User: The target is nucleoid-associated protein ab3b_00505 from Weissella.

Target sequence: MFGGQNMQSMMKQVKKMQEQMQNEQEAIAATDYTGHAPSDVVLATFNGNRELKDLQINPEIVDADDVDGMSDMILVAVNDALQQIEADQQKRLGQYAPKGMF

Starting antibody Fv, numbered sequentially along each chain: VH: QVELVQSGAEVKKPGESLKISCKGSGYSLTSQPIGWVRQAPGKGLEWMGEIFIFDSKTEYSPSFQGQVTISADKSISTAYLQWSSLKASDTAMYYCARWKLGLGMLNYWGQGTLVTVSS VL: DIALTQPASVSGSPGQSITISCTGTSSDGGELESVSWYQQHPGKAPKLMIYEFSSRASGVSNRFSGSKSGNTASLTISGLQAEDEADYYCSSYVRATRILVFGGGTKLTVL

In silico complex, binder last:
Amino acid sequence: MFGGQNMQSMMKQVKKMQEQMQNEQEAIAATDYTGHAPSDVVLATFNGNRELKDLQINPEIVDADDVDGMSDMILVAVNDALQQIEADQQKRLGQYAPKGMF
Amino acid sequence: QVELVQSGAEVKKPGESLKISCKGSGYSLTSQPIGWVRQAPGKGLEWMGEIFIFDSKTEYSPSFQGQVTISADKSISTAYLQWSSLKASDTAMYYCARWKLGLGMLNYWGQGTLVTVSS
Amino acid sequence: DIALTQPASVSGSPGQSITISCTGTSSDGGELESVSWYQQHPGKAPKLMIYEFSSRASGVSNRFSGSKSGNTASLTISGLQAEDEADYYCSSYVRATRILVFGGGTKLTVL
Repeated sequence: MFGGQNMQSMMKQVKKMQEQMQNEQEAIAATDYTGHAPSDVVLATFNGNRELKDLQINPEIVDADDVDGMSDMILVAVNDALQQIEADQQKRLGQYAPKGMF
Repeated sequence: QVELVQSGAEVKKPGESLKISCKGSGYSLTSQPIGWVRQAPGKGLEWMGEIFIFDSKTEYSPSFQGQVTISADKSISTAYLQWSSLKASDTAMYYCARWKLGLGMLNYWGQGTLVTVSS
Repeated sequence: DIALTQPASVSGSPGQSITISCTGTSSDGGELESVSWYQQHPGKAPKLMIYEFSSRASGVSNRFSGSKSGNTASLTISGLQAEDEADYYCSSYVRATRILVFGGGTKLTVL
């Protein structure tokens, strides 16, 4: 119970916080995050819902005899973008969420 | 299959320069970094740094920044480790390894180059 | 920046299971990342055994397994054999800084 305030005032405050959190979630979903491999040989672009929107591969790293190398650079770029999303979610949503809500 | 072949053992005196090599064969090395690892006699493994042969971009461990030079020649798929002035404390086995950066692992190792620095 | 601590030595008898620990400590509170395990016999280059905490490298016996709990990674060798006698190193890769760090190594003796 908050300081003897009436129940209607507390319910409005809870509703306002829920709306603010939802607005931040929608803003994150609309944000693009680009992950980078070394020297930008791969660029991976996600939105905040972790949907891959674009994957650019420098043709100079494409080698049919070394698929593992290209695959590694893709992993680096993809995980870099996903880490940016996680960091931004923590920054923008950390004040609203109880432990484990994200 | 990837094979990393290092240059032969070296016996040097303090103050001399040295450049050792790590040559890849079997396919291009431009799509993964080559790392260098030091092991002093009877001691553990130490990460020295890496080079991305694609554009010769280097990253050094803080302990080795300014102590050695890592370089590459892309045209012959070769990475180098170089000292301008060797010290007795540089006596060690030096390994090159192909670094799968996305998984943070050294999956292919050269045979090692023993460098002995004594007066 | 993370430091990795391993026991200096461990020992076991043939057929037993042993576990080697690798504990990370960080001045900035960072979590243990991307741990790999390497086996090194005397005079030989290190060999990758485990990556990403628990994935076995190609050709590595299923007697070797890896795990993580909090900031401690563990290598378990079951059915211990004489040829398992070697030095074992953990490594951690910190993506933000692109720094690979090795633990101090653990000498495994098979009695």

Advisor: All structures and binding effects discussed here are computed predictions, not experimental measurements.

User: What does VH Ser31 to Ala do?

Advisor: VH Ser31, in CDR-H1, hydrogen-bonds to target Asp66 and rests against Gly69. Predicted affinity increases, and this mutant becomes the running best. Alanine keeps the Gly69 contact, reaches target Ile61 and bonds to Asp66 through its backbone. Nearby, VH Ser28 engages target Asp63 and Asp65, although VH Arg98 loses its salt bridge to Asp66. A methyl group may suit this partly nonpolar spot and help the loop settle.

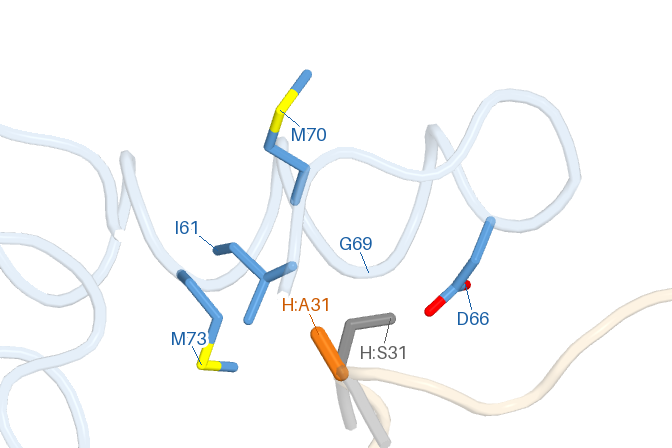
VH Ser31 to Ala, with the old side chain gray, the new one orange, and target residues including Ile61, Asp66 and Gly69 blue. In every panel, a dashed line is a polar contact in that particular model; the text counts only contacts that most of the models share.

User: What about adding VH Thr30 to Lys and VH Pro33 to Ile?

Advisor: The threonine hydrogen-bonds to target Asp63 and Asp66, and the proline touches Met73. The pair scores above the running best, and both are carried forward. Lysine forms a salt bridge with Asp63, isoleucine keeps the Met73 contact, and VH Lys100 gains a bridge to target Asp68. Positive charge plausibly suits this acidic loop, but either substitution could be responsible.

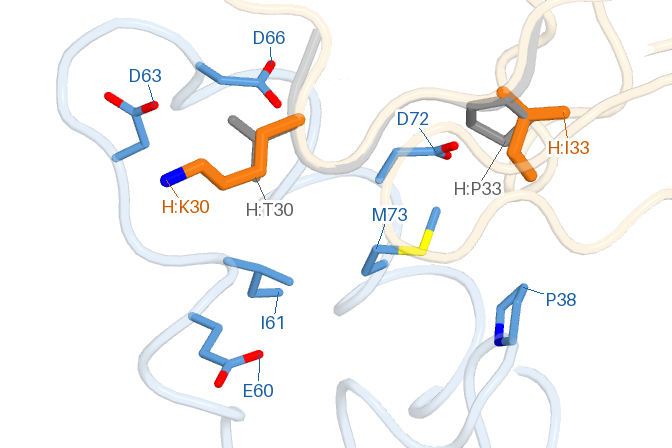
VH Thr30 to Lys and Pro33 to Ile, with target Asp63, Asp66 and Met73.

User: And VH Gln32 to His with VH Gly102 to Ala?

Advisor: The glutamine hydrogen-bonds to target Asp66, while the glycine backbone, in CDR-H3, bonds to Asp72. The combination is predicted to be neutral, so the running best stands. Histidine keeps the Asp66 bond, and alanine trades the Asp72 bond for contact with target Leu75 and Val76. Neighboring CDR-H1 residues lose hydrogen bonds, perhaps cancelling the added packing.

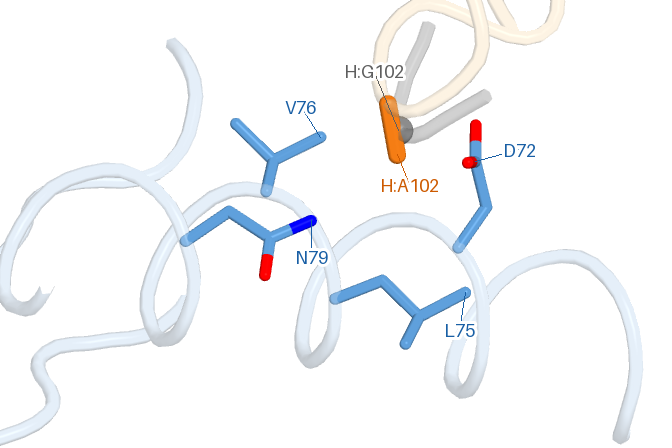
VH Gly102 to Ala, with target Asp72, Leu75 and Val76.

User: How do VH Ala31 to Ser and VH Phe52 to Tyr fare?

Advisor: The alanine sits against target Ile61 and Gly69. The phenylalanine, in CDR-H2, covers target Pro38, Ser39, Val41 and Met73. Computed binding goes down, and neither is kept. Tyrosine touches the same residues, while serine loses Ile61. Hydroxyl groups may be costly on these largely nonpolar surfaces, though the two effects cannot be separated.

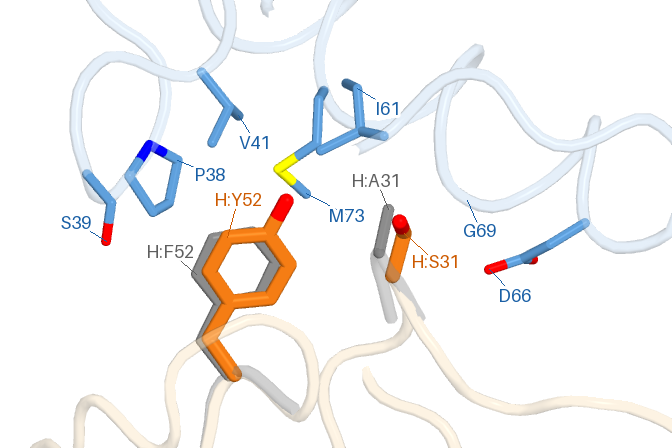
VH Phe52 to Tyr and Ala31 to Ser, with target Pro38, Val41, Ile61 and Met73.

User: What happens with VH Gln32 to Tyr and VH Phe52 to Ile?

Advisor: These replace the amide bonded to target Asp66 and the ring lying on the Pro38 and Met73 patch. Predicted affinity decreases sharply, and the mutant is dropped. Its placement on the target is too uncertain to read contacts from. Isoleucine may cover the patch poorly, or tyrosine may crowd CDR-H1, but both ideas are conjecture.

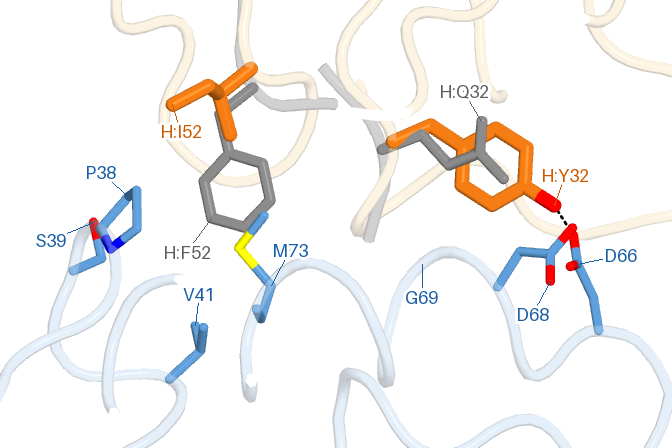
VH Phe52 to Ile and Gln32 to Tyr, with target Pro38, Val41, Asp66 and Met73.

User: What if VH Phe52 to Tyr is paired with VH Leu103 to Ser?

Advisor: The phenylalanine spans target Pro38, Ser39, Val41 and Met73, whereas the CDR-H3 leucine only grazes Asp72 and Leu75. This mutant scores far below the running best. Tyrosine loses Ser39 and Val41, VH Ile33 leaves Met73, and the new serine stays peripheral. A displaced ring is a plausible cause, though removing leucine may contribute.

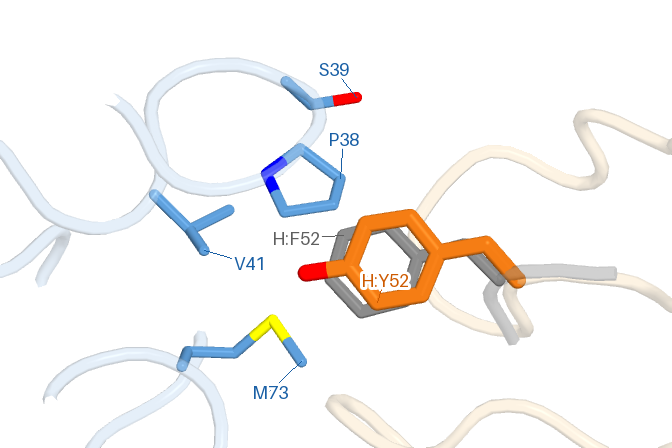
VH Phe52 to Tyr, with target Pro38, Ser39, Val41 and Met73.

User: How about VH Ser28 to Lys with VH Trp99 to Leu?

Advisor: The serine hydrogen-bonds to target Asp63 and touches Asp65, and the CDR-H3 tryptophan hardly reaches Asp72. Computed binding goes up, and both substitutions join the running best. Lysine makes a salt bridge to Asp63 and a backbone-to-backbone bond with Asp65. The new leucine remains marginal, but VH Leu103 now rests on target Leu75. The gain could reflect charge pairing, a better-seated CDR-H3, or both.

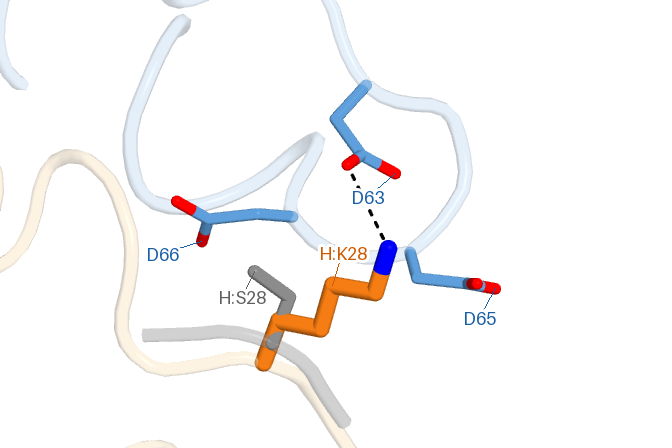
VH Ser28 to Lys, with target Asp63, Asp65 and Asp66.

User: What comes of VH Lys28 to Ser plus VH Ile53 to Phe?

Advisor: The lysine engages target Asp63 and Asp65, while the CDR-H2 isoleucine has no lasting contact with the target. Predicted affinity is essentially unchanged, and neither is adopted. Serine retains only packing against Asp65, and phenylalanine finds no stable partner. The lost salt bridge therefore seems dispensable, unless phenylalanine compensates indirectly.

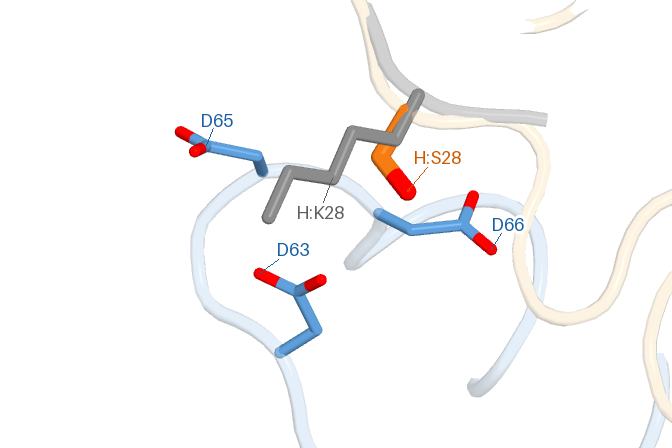
VH Lys28 to Ser, with target Asp63, Asp65 and Asp66.

User: And VH Tyr27 to Asn with VH Arg98 to His?

Advisor: The CDR-H1 tyrosine brushes target Asp65 and Asp66. The CDR-H3 arginine forms salt bridges with Asp68 and Asp72 on a target helix. The pair is predicted to be deleterious and is set aside. Asparagine makes only glancing contact, histidine holds nothing steadily, and VH Lys100 loses its Asp68 bridge. Shorter and mostly uncharged, histidine probably cannot replace arginine here.

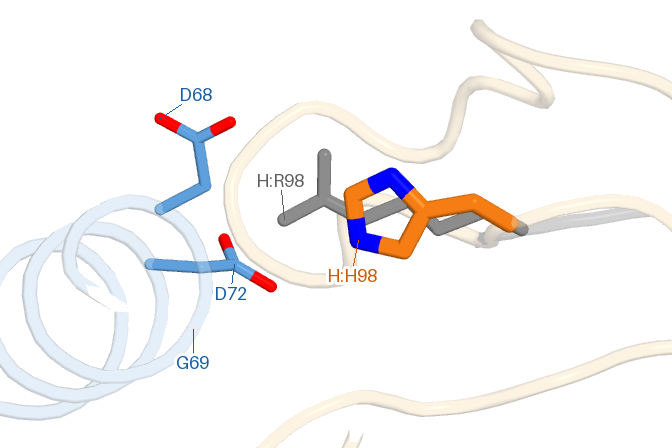
VH Arg98 to His, with target Asp68, Gly69 and Asp72.

User: On the other chain, what does VL Arg98 to Ser do?

Advisor: This CDR-L3 arginine just skims target Pro38. The mutant scores level with the running best, which stays. Serine makes no persistent contact, suggesting that the arginine contributes little at this edge.

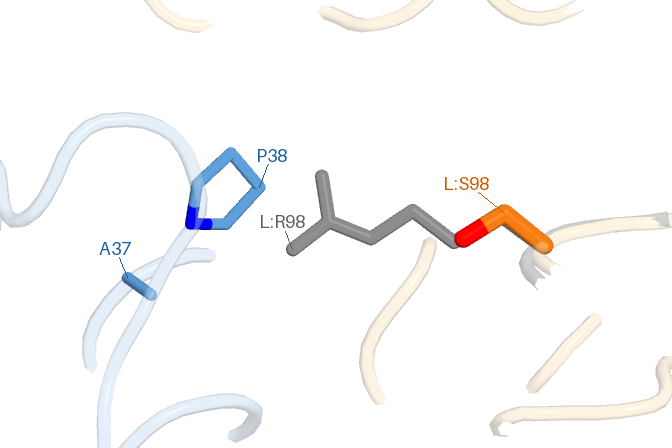
VL Arg98 to Ser, with target Ala37 and Pro38.

User: What about VH Lys30 to Leu alone?

Advisor: The lysine bridges to target Asp63, bonds to the Glu60 backbone and contacts Asp66. Computed binding holds steady, and lysine is retained. Leucine gives up the Asp63 and Glu60 interactions, keeps the backbone bond to Asp66 and leans on target Ile61. Nonpolar packing apparently can stand in for charge here.

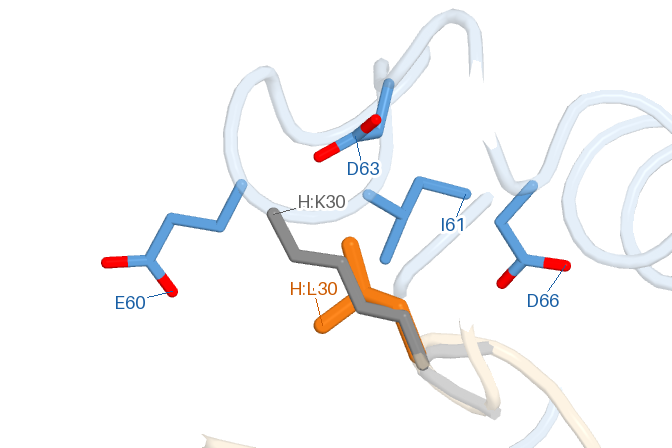
VH Lys30 to Leu, with target Glu60, Ile61, Asp63 and Asp66.

User: And VH Lys28 to His?

Advisor: This lysine pairs with target Asp63 and shares a backbone bond with Asp65. The substitution is predicted to be neutral and is not carried forward. Histidine hydrogen-bonds to Asp63 and preserves the backbone bond, so a full positive charge seems unnecessary.

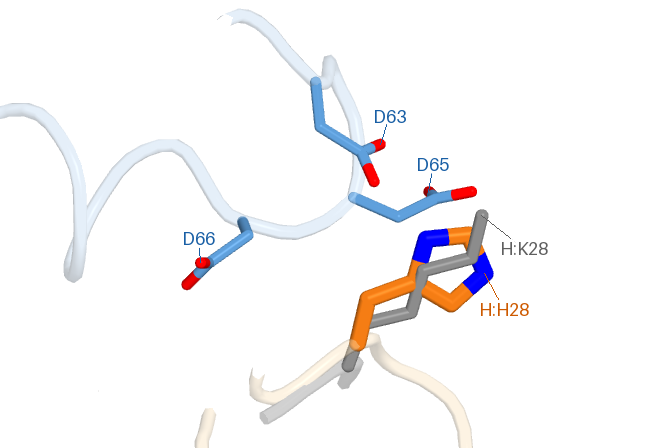
VH Lys28 to His, with target Asp63, Asp65 and Asp66.

User: How does VH Ala31 to Ser fare with VH Gly102 to Ser?

Advisor: The alanine contacts target Ile61, Gly69 and Asp66, and the glycine backbone bonds to Asp72. Predicted affinity stays about the same, leaving the running best in place. VH Ser31 keeps Ile61 this time and adds hydrogen bonds to Asp66 and the target Met70 backbone. VH Ser102 adds one to Asp72. These bonds may only repay the cost of shedding water and the packing lost by VH Lys100 and VH Leu103.

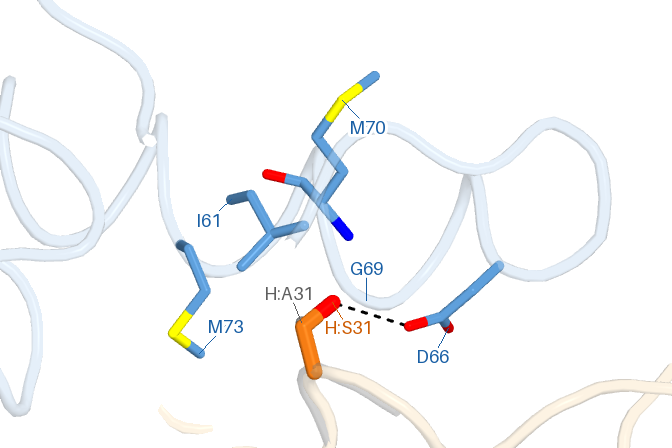
VH Ala31 to Ser, with target Ile61, Asp66, Gly69 and Met70.

User: What do VH Ala31 to Val and VH Phe52 to Trp give?

Advisor: The alanine fits against target Ile61 and Gly69 with a backbone bond to Asp66, and the phenylalanine occupies the patch around Val41. Computed binding goes down steeply, and both substitutions are discarded. Valine loses the Asp66 bond, tryptophan loses target Ser39, and VH Lys28 releases target Asp63 and Asp65. Extra bulk at either site may shift CDR-H1, outweighing new salt bridges from CDR-H3.

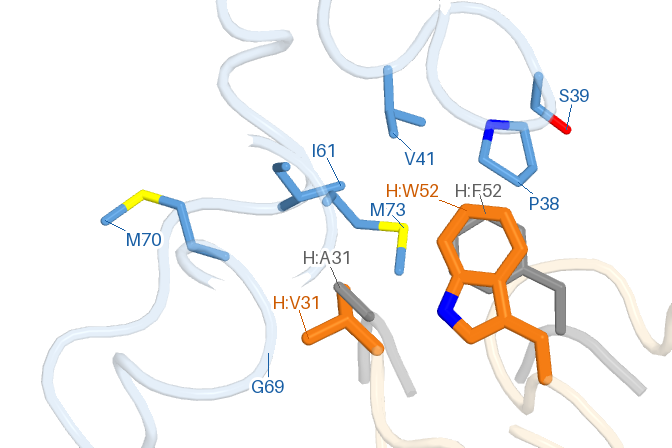
VH Phe52 to Trp and Ala31 to Val, with target Ser39, Val41, Ile61 and Gly69.

User: How about VH Arg98 to Lys with VH Leu101 to Phe?

Advisor: The arginine bridges target Asp68 and Asp72. The CDR-H3 leucine touches target Pro38 and Val76, and its backbone bonds to Asp72. The mutant scores below the running best. Lysine reaches only Asp68, while phenylalanine keeps leucine's contacts. Arginine's broad charged group probably spans the aspartates better, although the larger ring could also carry a cost.

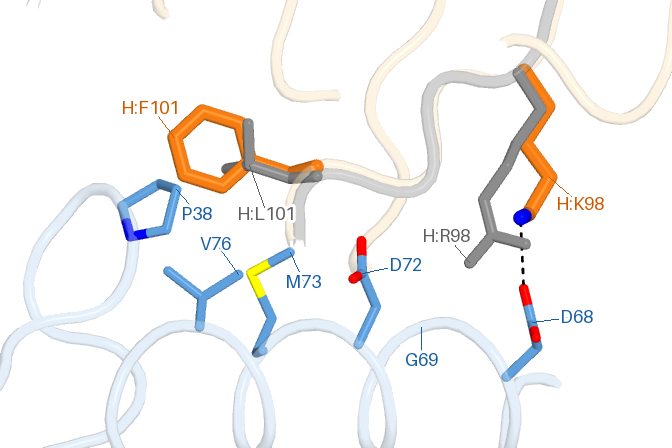
VH Leu101 to Phe and Arg98 to Lys, with target Pro38, Asp68, Asp72 and Val76.

User: What is the effect of VH Lys30 to His with VH Lys100 to Arg?

Advisor: VH Lys30 contacts target Glu60, Asp63 and Asp66, while VH Lys100 bridges to Asp68 and lies against Asp72. Predicted affinity decreases, so both lysines stay. Arginine bridges to both Asp68 and Asp72, but histidine keeps only the Glu60 bond, and VH Lys28 loses its salt bridge and its hold on target Asp65. The looser CDR-H1 may outweigh the added charge pairing.

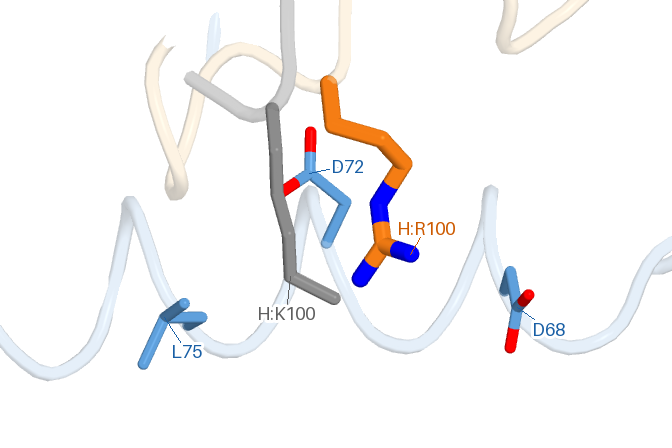
VH Lys100 to Arg, with target Asp68, Asp72 and Leu75.

User: And VH Leu101 to Trp with VL Arg98 to Trp?

Advisor: The leucine sits against target Pro38 and Val76, and the arginine lightly touches Pro38. Together the substitutions are predicted to be deleterious, and neither is kept. VH Trp101 retains Val76 but loses Pro38, which VL Trp98 now contacts, and VH Leu103 leaves target Leu75. The large rings may crowd one another around Pro38.

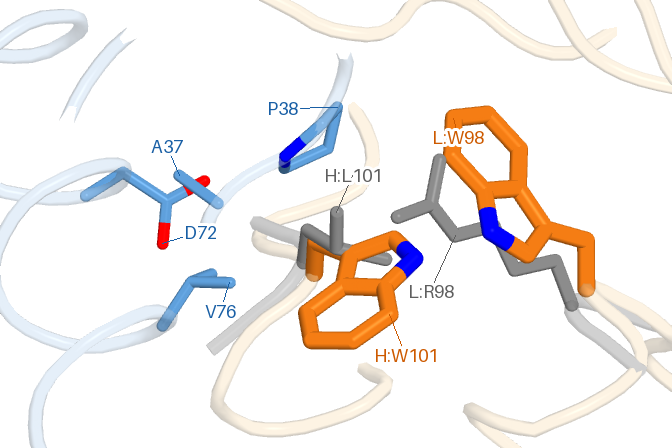
VH Leu101 to Trp and VL Arg98 to Trp, with target Pro38, Asp72 and Val76.

User: Which design ranks highest overall?

Advisor: It carries Ser28 to Lys, Thr30 to Lys, Ser31 to Ala, Pro33 to Ile and Trp99 to Leu, all in VH. It scores far above the start, with moderate confidence in the predicted interface.

Its sequence: VH: QVELVQSGAEVKKPGESLKISCKGSGYKLKAQIIGWVRQAPGKGLEWMGEIFIFDSKTEYSPSFQGQVTISADKSISTAYLQWSSLKASDTAMYYCARLKLGLGMLNYWGQGTLVTVSS VL: DIALTQPASVSGSPGQSITISCTGTSSDGGELESVSWYQQHPGKAPKLMIYEFSSRASGVSNRFSGSKSGNTASLTISGLQAEDEADYYCSSYVRATRILVFGGGTKLTVL

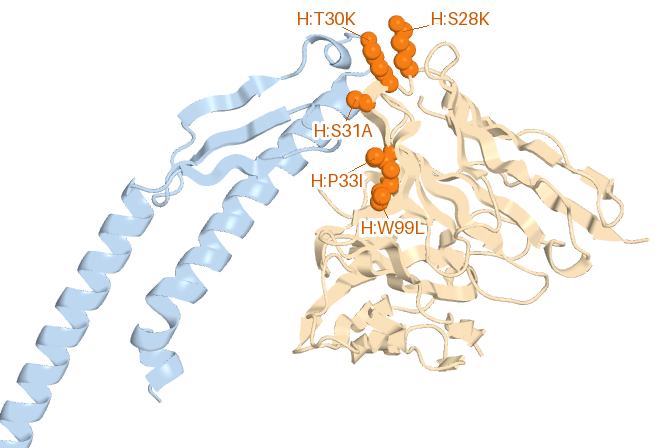
The whole final complex, with the target pale blue, the binder pale orange and side chains that differ from the start as orange spheres.

User: What does this target want from a binder?

Advisor: The predictions favor positive charge facing the acidic helix, with VH Arg98 spanning target Asp68 and Asp72 and VH Lys100 alongside. They also favor closely fitted nonpolar side chains: VH Phe52 on target Pro38, Val41 and Met73, and VH Leu101 on Pro38 and Val76.

Along the target's acidic loop, they favor a small residue at VH 31, with alanine best supported, and a CDR-H1 lying close to Asp65 and Asp66. Individual charges there seem optional, since VH 28 tolerates histidine and VH 30 tolerates leucine.

The predictions argue against replacing VH Phe52 or VH Arg98, or putting an aromatic ring at VH 101. Every such mutant scores lower, although each also carries a second substitution that may share the blame.